# Designing an antibody Fv against a YdhG-like protein

The target is a bacterial YdhG-like domain-containing protein.

Target sequence: MPKTVQALLEDIRLLGEEQFQVVEAVRELVKKTIKPLSEEVKYGGILFSSGVAFGGVFAYKEHISVEFSHGAKIKDEAGFLEGTGKGRRHIKLRNLGELSAKKLAKYFPLALAAAKGGA

Starting Fv, with VH and VL each numbered sequentially: VH: EVQLVESGGDLVKPGGSLKLSCAASGFTFDDYAMSWVRQTPDKRLEWVATILANSFDKYYPDTVKGRFTISRDNAKNTLYLQMSSLKSEDTAMYYCTRTAFFGGENDDEPQYWGQGTSVTVSS VL: NIMMTQSPSSLAVSAGEKVTMNCKSSQSIKHHFDGIIPLAWYQQKPGQSPKLLIYWADDRASGVPDRFTGSGSGTDFTLTISSVQTEDLAVYYCHQFDDNGRTTFGGGTKLEIK

All structures and mutation effects described here are computational predictions, not measurements.

## 1. VL position 100

Mutating VL asparagine 100 to lysine, in CDR-L3, leaves predicted binding about the same. The asparagine only grazes target Lys42, and the lysine finds no lasting partner. Neighboring VL Asp99 loses a hydrogen bond to target Tyr43 at no evident cost. The starting design remains the parent.

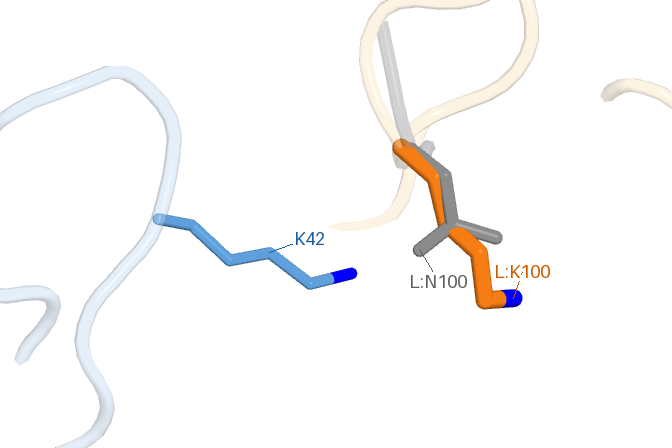
VL asparagine 100 to lysine near target Lys42, with the old side chain in gray, the new one in orange and the target in blue. Only one of the repeated predictions is pictured each time, with dashes for its possible hydrogen bonds; the text counts only contacts that most of the models share.

## 2. VH positions 52 and 102

With VH leucine 52 to valine in CDR-H2 and VH phenylalanine 102 to isoleucine in CDR-H3, the modelled interaction gets stronger. Both positions rest against target Tyr43 before and after, so the contact changes lie elsewhere. VH Asn54 now hydrogen-bonds to the target backbone at Gly44 and Ala59 and lies against Tyr60. VH Asp57 loses its salt bridge to target Lys3 but escapes the like charge of Asp11, and VH Phe56 leaves target Leu14.

Smaller hydrophobic side chains may let the loops settle better around target Tyr43, though neither mutation can be credited alone. Both are carried forward.

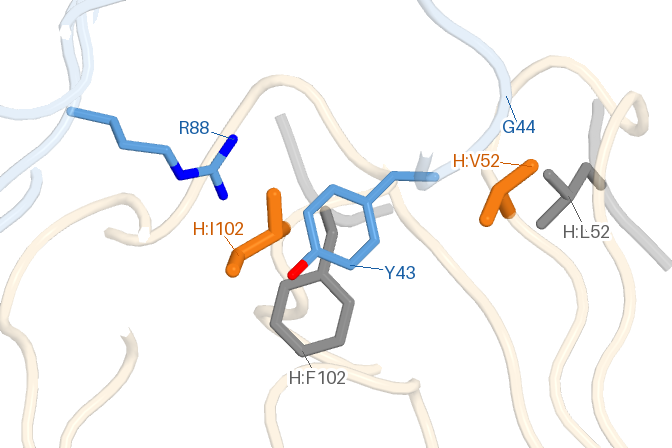
VH leucine 52 to valine and phenylalanine 102 to isoleucine, with target Tyr43, Gly44 and Arg88.

## 3. VH positions 57 and 103, VL positions 33 and 99

This variant combines VH aspartate 57 to glutamate, VH glycine 103 to proline, VL phenylalanine 33 to tyrosine and VL aspartate 99 to asparagine, and it comes out ahead in the prediction. In CDR-L1, VL Tyr33 keeps the old ring's contacts with target Leu47, Gly55, Ser69 and Arg88, and adds a hydrogen bond to Glu67, a natural partner for a hydroxyl. VH Pro103 presses on target Tyr43, which the glycine hardly reaches, and may also stiffen CDR-H3.

VH Glu57 lies against target Tyr43 and Gly44 without the aspartate's hydrogen bonds, while VL Asn99 preserves backbone bonds to target Lys42 and Tyr43. Elsewhere, VH Gly104 switches its backbone bond from target Arg88 to Glu67, and VL His31 gains a bond to target Tyr43. The individual effects cannot be separated, and all four mutations enter the parent.

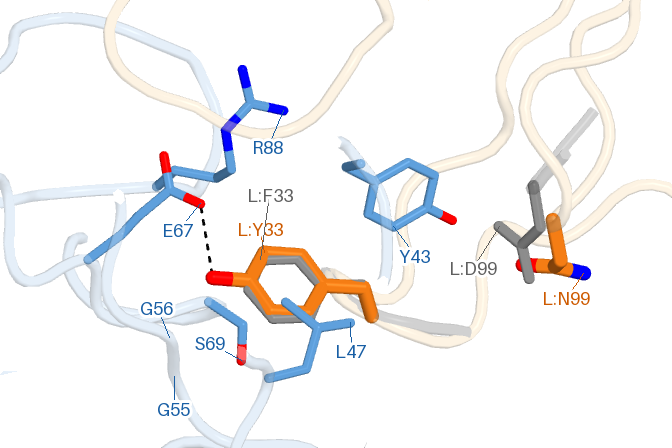
VL phenylalanine 33 to tyrosine and aspartate 99 to asparagine, with target residues including Tyr43, Leu47, Glu67 and Arg88.

## 4. VH positions 56, 100 and 102, VL position 101

Together, VH phenylalanine 56 to tyrosine, VH alanine 100 to lysine, VH isoleucine 102 to glycine and VL glycine 101 to serine bring a large predicted loss. In the parent, VH Phe56 sits on a mostly hydrophobic helical patch formed by target Leu8, Asp11, Ile12 and Leu15. The tyrosine has no stable contact, perhaps because its hydroxyl is costly to bury.

VH Gly102 gives up the isoleucine's packing against target Tyr43 and its backbone bond to Arg88. The other two positions are marginal before and after. Lost hydrophobic contact is a plausible cause, and the parent is kept.

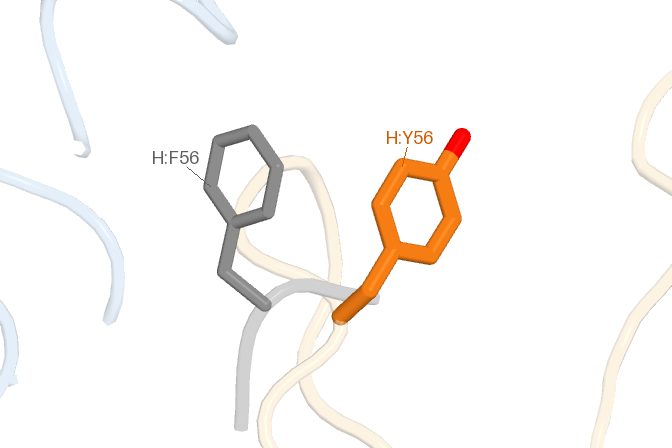
VH phenylalanine 56 to tyrosine, with the parent laid onto the variant's pose and no target residue close enough to draw.

## 5. VH positions 102 and 105, VL positions 31 and 99

The mutations are VH isoleucine 102 to phenylalanine, VH glutamate 105 to aspartate, VL histidine 31 to serine and VL asparagine 99 to aspartate, and the set is computed to be roughly neutral. VH Asp105 hydrogen-bonds to target Tyr60, which the glutamate only brushes, whereas VL Ser31 loses the histidine's hold on target Tyr43. VH Phe102 still touches that tyrosine but drops the backbone bond to target Arg88, and VL Asp99 keeps its backbone bonds. Gains and losses may cancel, and none of these mutations is adopted here.

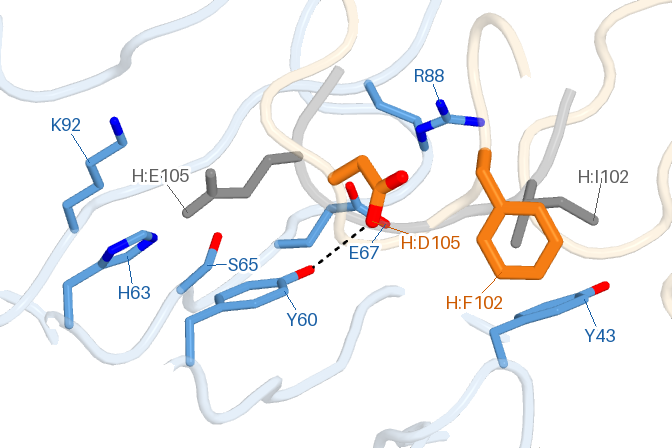
VH glutamate 105 to aspartate and isoleucine 102 to phenylalanine, with target residues including Tyr43, Tyr60 and Arg88.

## 6. VH positions 54, 106 and 107, VL position 59

After VH asparagine 54 to aspartate, VH asparagine 106 to tyrosine, VH aspartate 107 to glycine and VL aspartate 59 to tyrosine, predicted binding is much weaker. The variant cannot be placed reliably on the target, so only the parent's contacts offer clues.

Two salt bridges are removed, from VH Asp107 to target Arg88 and from VL Asp59, in CDR-L2, to target Lys86. VH Asn54 bonds to the target backbone, and aspartate lacks its amide donor. VH Asn106 has little contact to lose. Any of the changes could contribute, and the parent stands.

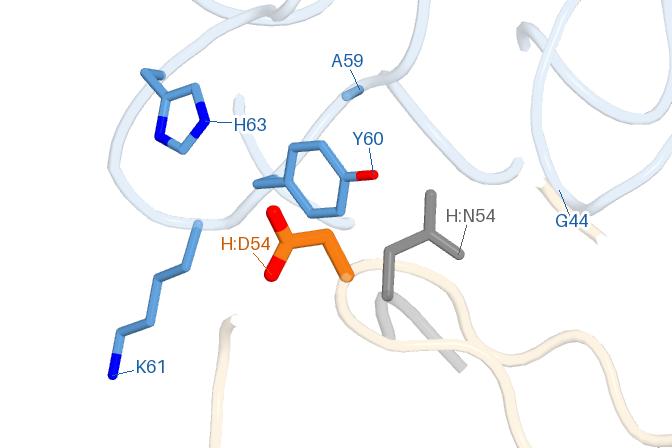
VH asparagine 54 to aspartate, with the variant laid onto the parent's pose near target Gly44, Ala59 and Tyr60.

## 7. VH position 105

VH glutamate 105 to leucine comes out about level with the parent in the prediction. The leucine leans on target Tyr60, replacing the glutamate's faint contacts with Tyr60 and Glu67. Nonpolar contact alone seems to add little at this CDR-H3 position, and the glutamate stays.

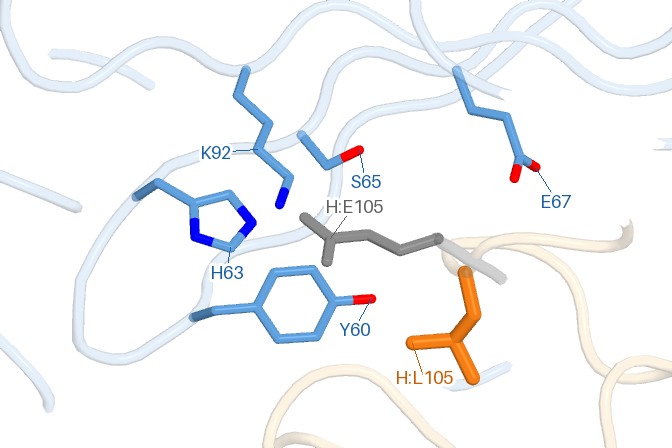
VH glutamate 105 to leucine among target Tyr60, His63, Ser65, Glu67 and Lys92.

## 8. VH positions 54 and 56, VL positions 33 and 99

Combining VH asparagine 54 to isoleucine, VH phenylalanine 56 to lysine, VL tyrosine 33 to glutamine and VL asparagine 99 to methionine is computed to be strongly unfavorable. The pose shifts. VH Lys56 makes no persistent contact, and VL Gln33 only skims the surface where the tyrosine sits. VH Ile54 and VL Met99 touch target Leu15 and Tyr43, respectively, but the hydrogen bonds at both positions are gone. Replacing two well-seated rings with flexible polar chains probably contributes. The parent is unchanged.

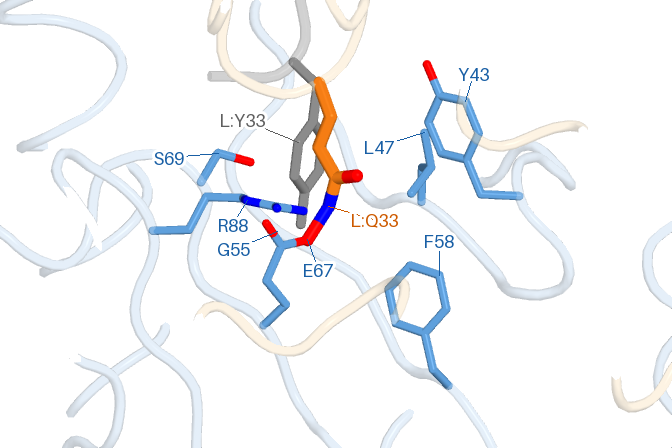
VL tyrosine 33 to glutamine, with target residues including Tyr43, Leu47, Glu67 and Ser69.

## 9. VH position 105

On its own, VH glutamate 105 to aspartate yields a predicted gain. Where the glutamate makes only glancing contacts, the aspartate hydrogen-bonds to target His63 and Ser65 and fits against His90 and Lys92. Elsewhere, VH Phe56 gains a backbone bond to target Lys3, and VH Ile102 loses one to target Arg88.

The shorter acid appears to suit this polar strand surface. In variant 5 the same residue bonds to target Tyr60 instead, with no net benefit, so its value probably depends on the surrounding residues. This variant becomes the parent.

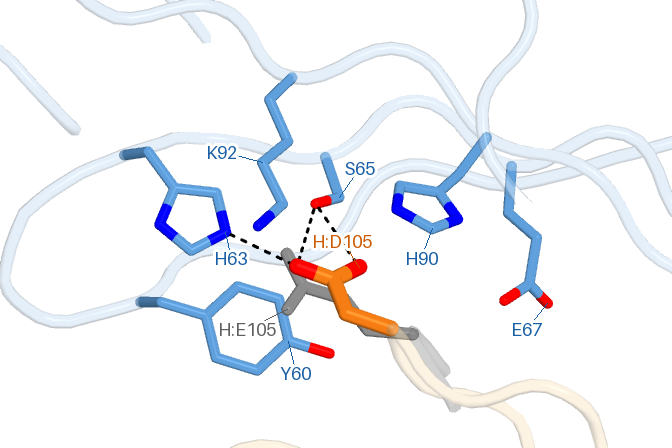
VH glutamate 105 to aspartate, with target residues including His63, Ser65, His90 and Lys92.

## 10. VH position 108, VL position 33

Pairing VH aspartate 108 to glutamine with VL tyrosine 33 to threonine makes the modelled interaction weaker. Neutral VH Gln108 loses the salt bridge to target Arg88 and scarcely reaches Thr84. VL Thr33 retains the backbone bond to target Ser69, but not the ring's packing or the bond to Glu67. Either loss could explain the result, and neither mutation is kept.

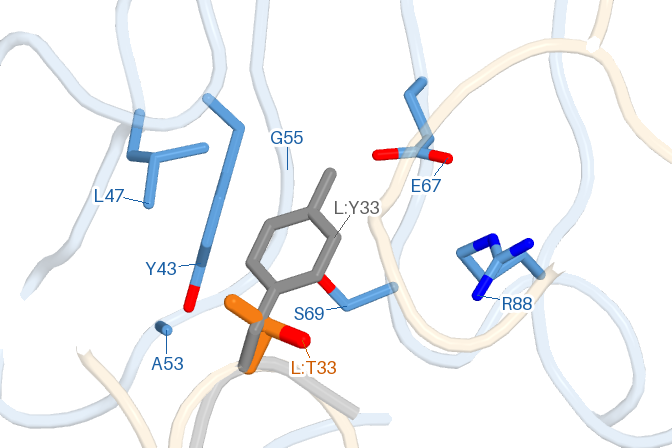
VL tyrosine 33 to threonine, with target residues including Leu47, Glu67, Ser69 and Arg88.

## 11. VH positions 59 and 103

A variant with VH tyrosine 59 to lysine and VH proline 103 to valine comes out far behind in the prediction. VH Tyr59 hydrogen-bonds to the backbone of target Tyr43, whereas the lysine holds on to nothing. The valine touches target Tyr43 and Phe58 as the proline does, but constrains the loop less. VH Glu57 also slips from target Lys42 and Gly44 onto Tyr43. The cause may be a disturbed CDR-H2, a looser CDR-H3 or both. The parent is retained.

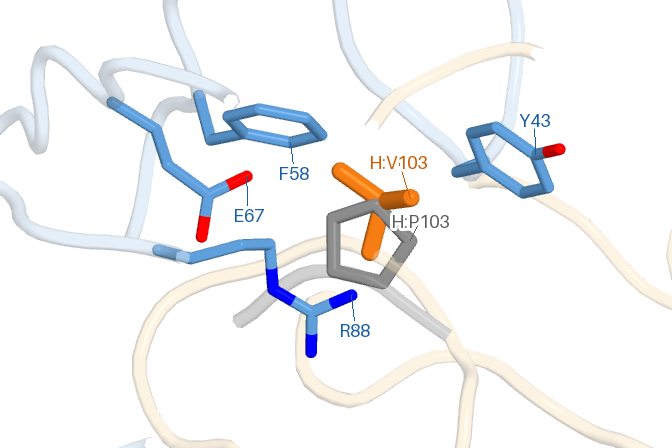
VH proline 103 to valine beside target Tyr43, Phe58, Glu67 and Arg88.

## 12. VL position 34

The single mutation VL aspartate 34 to arginine, in CDR-L1, causes a large predicted loss. The aspartate lies against target Ser69 and makes a backbone bond to His70. The arginine loses both contacts and sits against target Arg88, bringing two positive charges together. VH Asn106 also loses its hydrogen bond to that target residue. Charge repulsion is the likely explanation, and the aspartate stays.

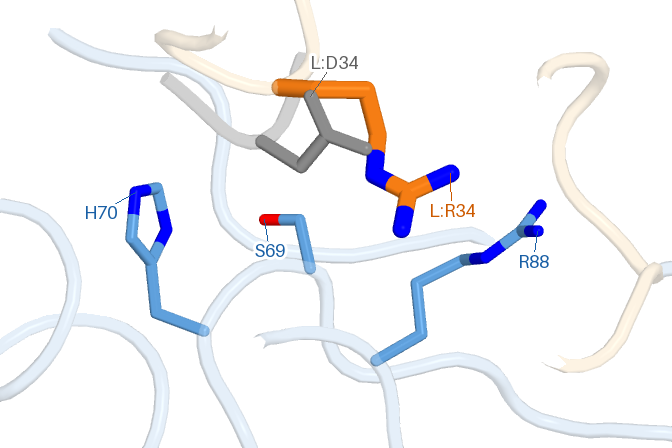
VL aspartate 34 to arginine beside target Ser69, His70 and Arg88.

## 13. VH positions 59, 103 and 105, VL position 33

With VH tyrosine 59 to phenylalanine, VH proline 103 to tyrosine, VH aspartate 105 to leucine and VL tyrosine 33 to lysine, predicted binding is far weaker. All three new VH side chains touch the target, and VH Tyr103 adds target Leu47 to the proline's partners. However, VH Phe59 has no hydroxyl for the backbone of target Tyr43, and VH Leu105 forfeits the bonds to target His63 and Ser65.

VL Lys33 leaves the tyrosine's site for a salt bridge with target Glu40 and contact with Ala53. The new contacts apparently cannot replace the old ones, and the variant is set aside.

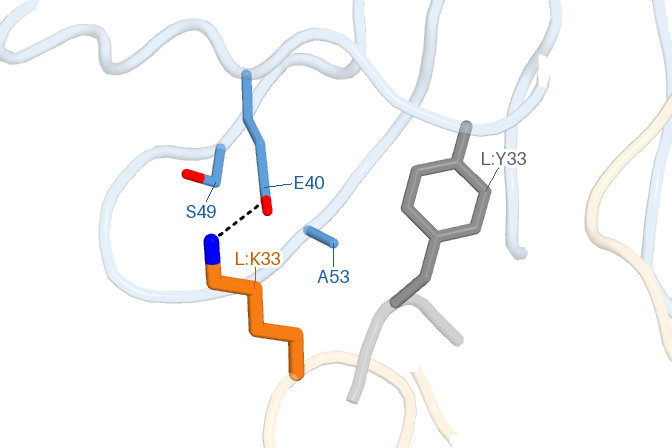
VL tyrosine 33 to lysine, with the parent laid onto the variant's pose near target Glu40, Ser49 and Ala53.

## 14. VH position 104

Changing VH glycine 104 to aspartate is computed to be highly unfavorable. The glycine's backbone hydrogen-bonds to target Glu67 and Arg88, while the aspartate hardly engages either. The disruption spreads: VH Asn106 and VH Asp108 lose their bonds to target Arg88, VL Tyr33 loses its bond to target Glu67, and VH Asp105 ends up near that glutamate's like charge. The loop probably needs glycine's small size or backbone freedom here, and the parent is kept.

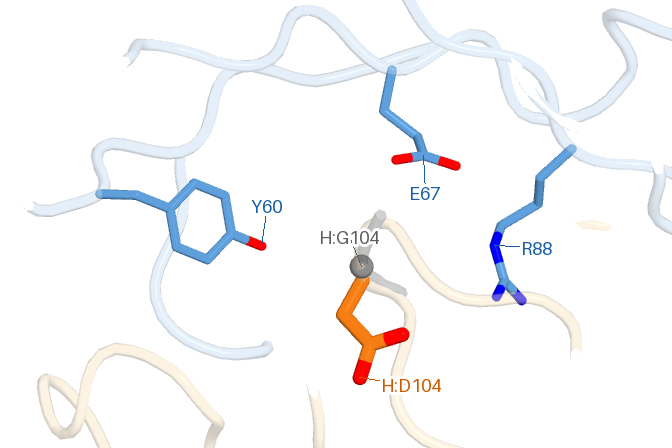
VH glycine 104 to aspartate near target Tyr60, Glu67 and Arg88.

## The resulting design

Variant 9 is the best overall, with a confidently modelled interface and much stronger predicted binding than the start. Its new residues are Val52, Glu57, Ile102, Pro103 and Asp105 in VH, and Tyr33 and Asn99 in VL.

Final sequences: VH: EVQLVESGGDLVKPGGSLKLSCAASGFTFDDYAMSWVRQTPDKRLEWVATIVANSFEKYYPDTVKGRFTISRDNAKNTLYLQMSSLKSEDTAMYYCTRTAFIPGDNDDEPQYWGQGTSVTVSS VL: NIMMTQSPSSLAVSAGEKVTMNCKSSQSIKHHYDGIIPLAWYQQKPGQSPKLLIYWADDRASGVPDRFTGSGSGTDFTLTISSVQTEDLAVYYCHQFDNNGRTTFGGGTKLEIK

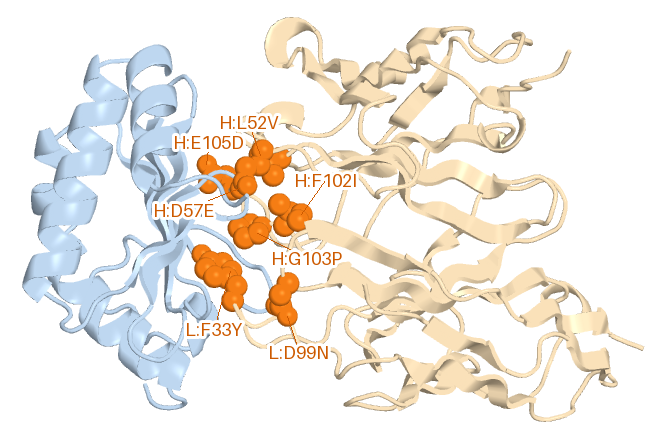
The final complex, with the target in pale blue, the binder in pale orange and side chains that differ from the start as orange spheres.

## What the target wants from a binder

The predictions favor two aromatic anchors: VH Phe56 on the target's hydrophobic helix, and VL Tyr33 against target Leu47 with a hydrogen bond to Glu67. Around target Tyr43 they favor compact nonpolar residues at VH 52, 102 and 103, with VH Asn54, Glu57 and Tyr59 bonding to the nearby target backbone. Acids at VH 108 and VL 59 complement target Arg88 and Lys86. These preferences come from combined mutations, so each is tentative.

Single mutations give firmer support to glycine at VH 104, a short acid at VH 105 facing target His63 and Ser65, and aspartate over arginine at VL 34. The predictions argue against placing positive charge against target Arg88, replacing the aromatic anchors with small or flexible polar residues, and trading established hydrogen bonds for nonpolar bulk.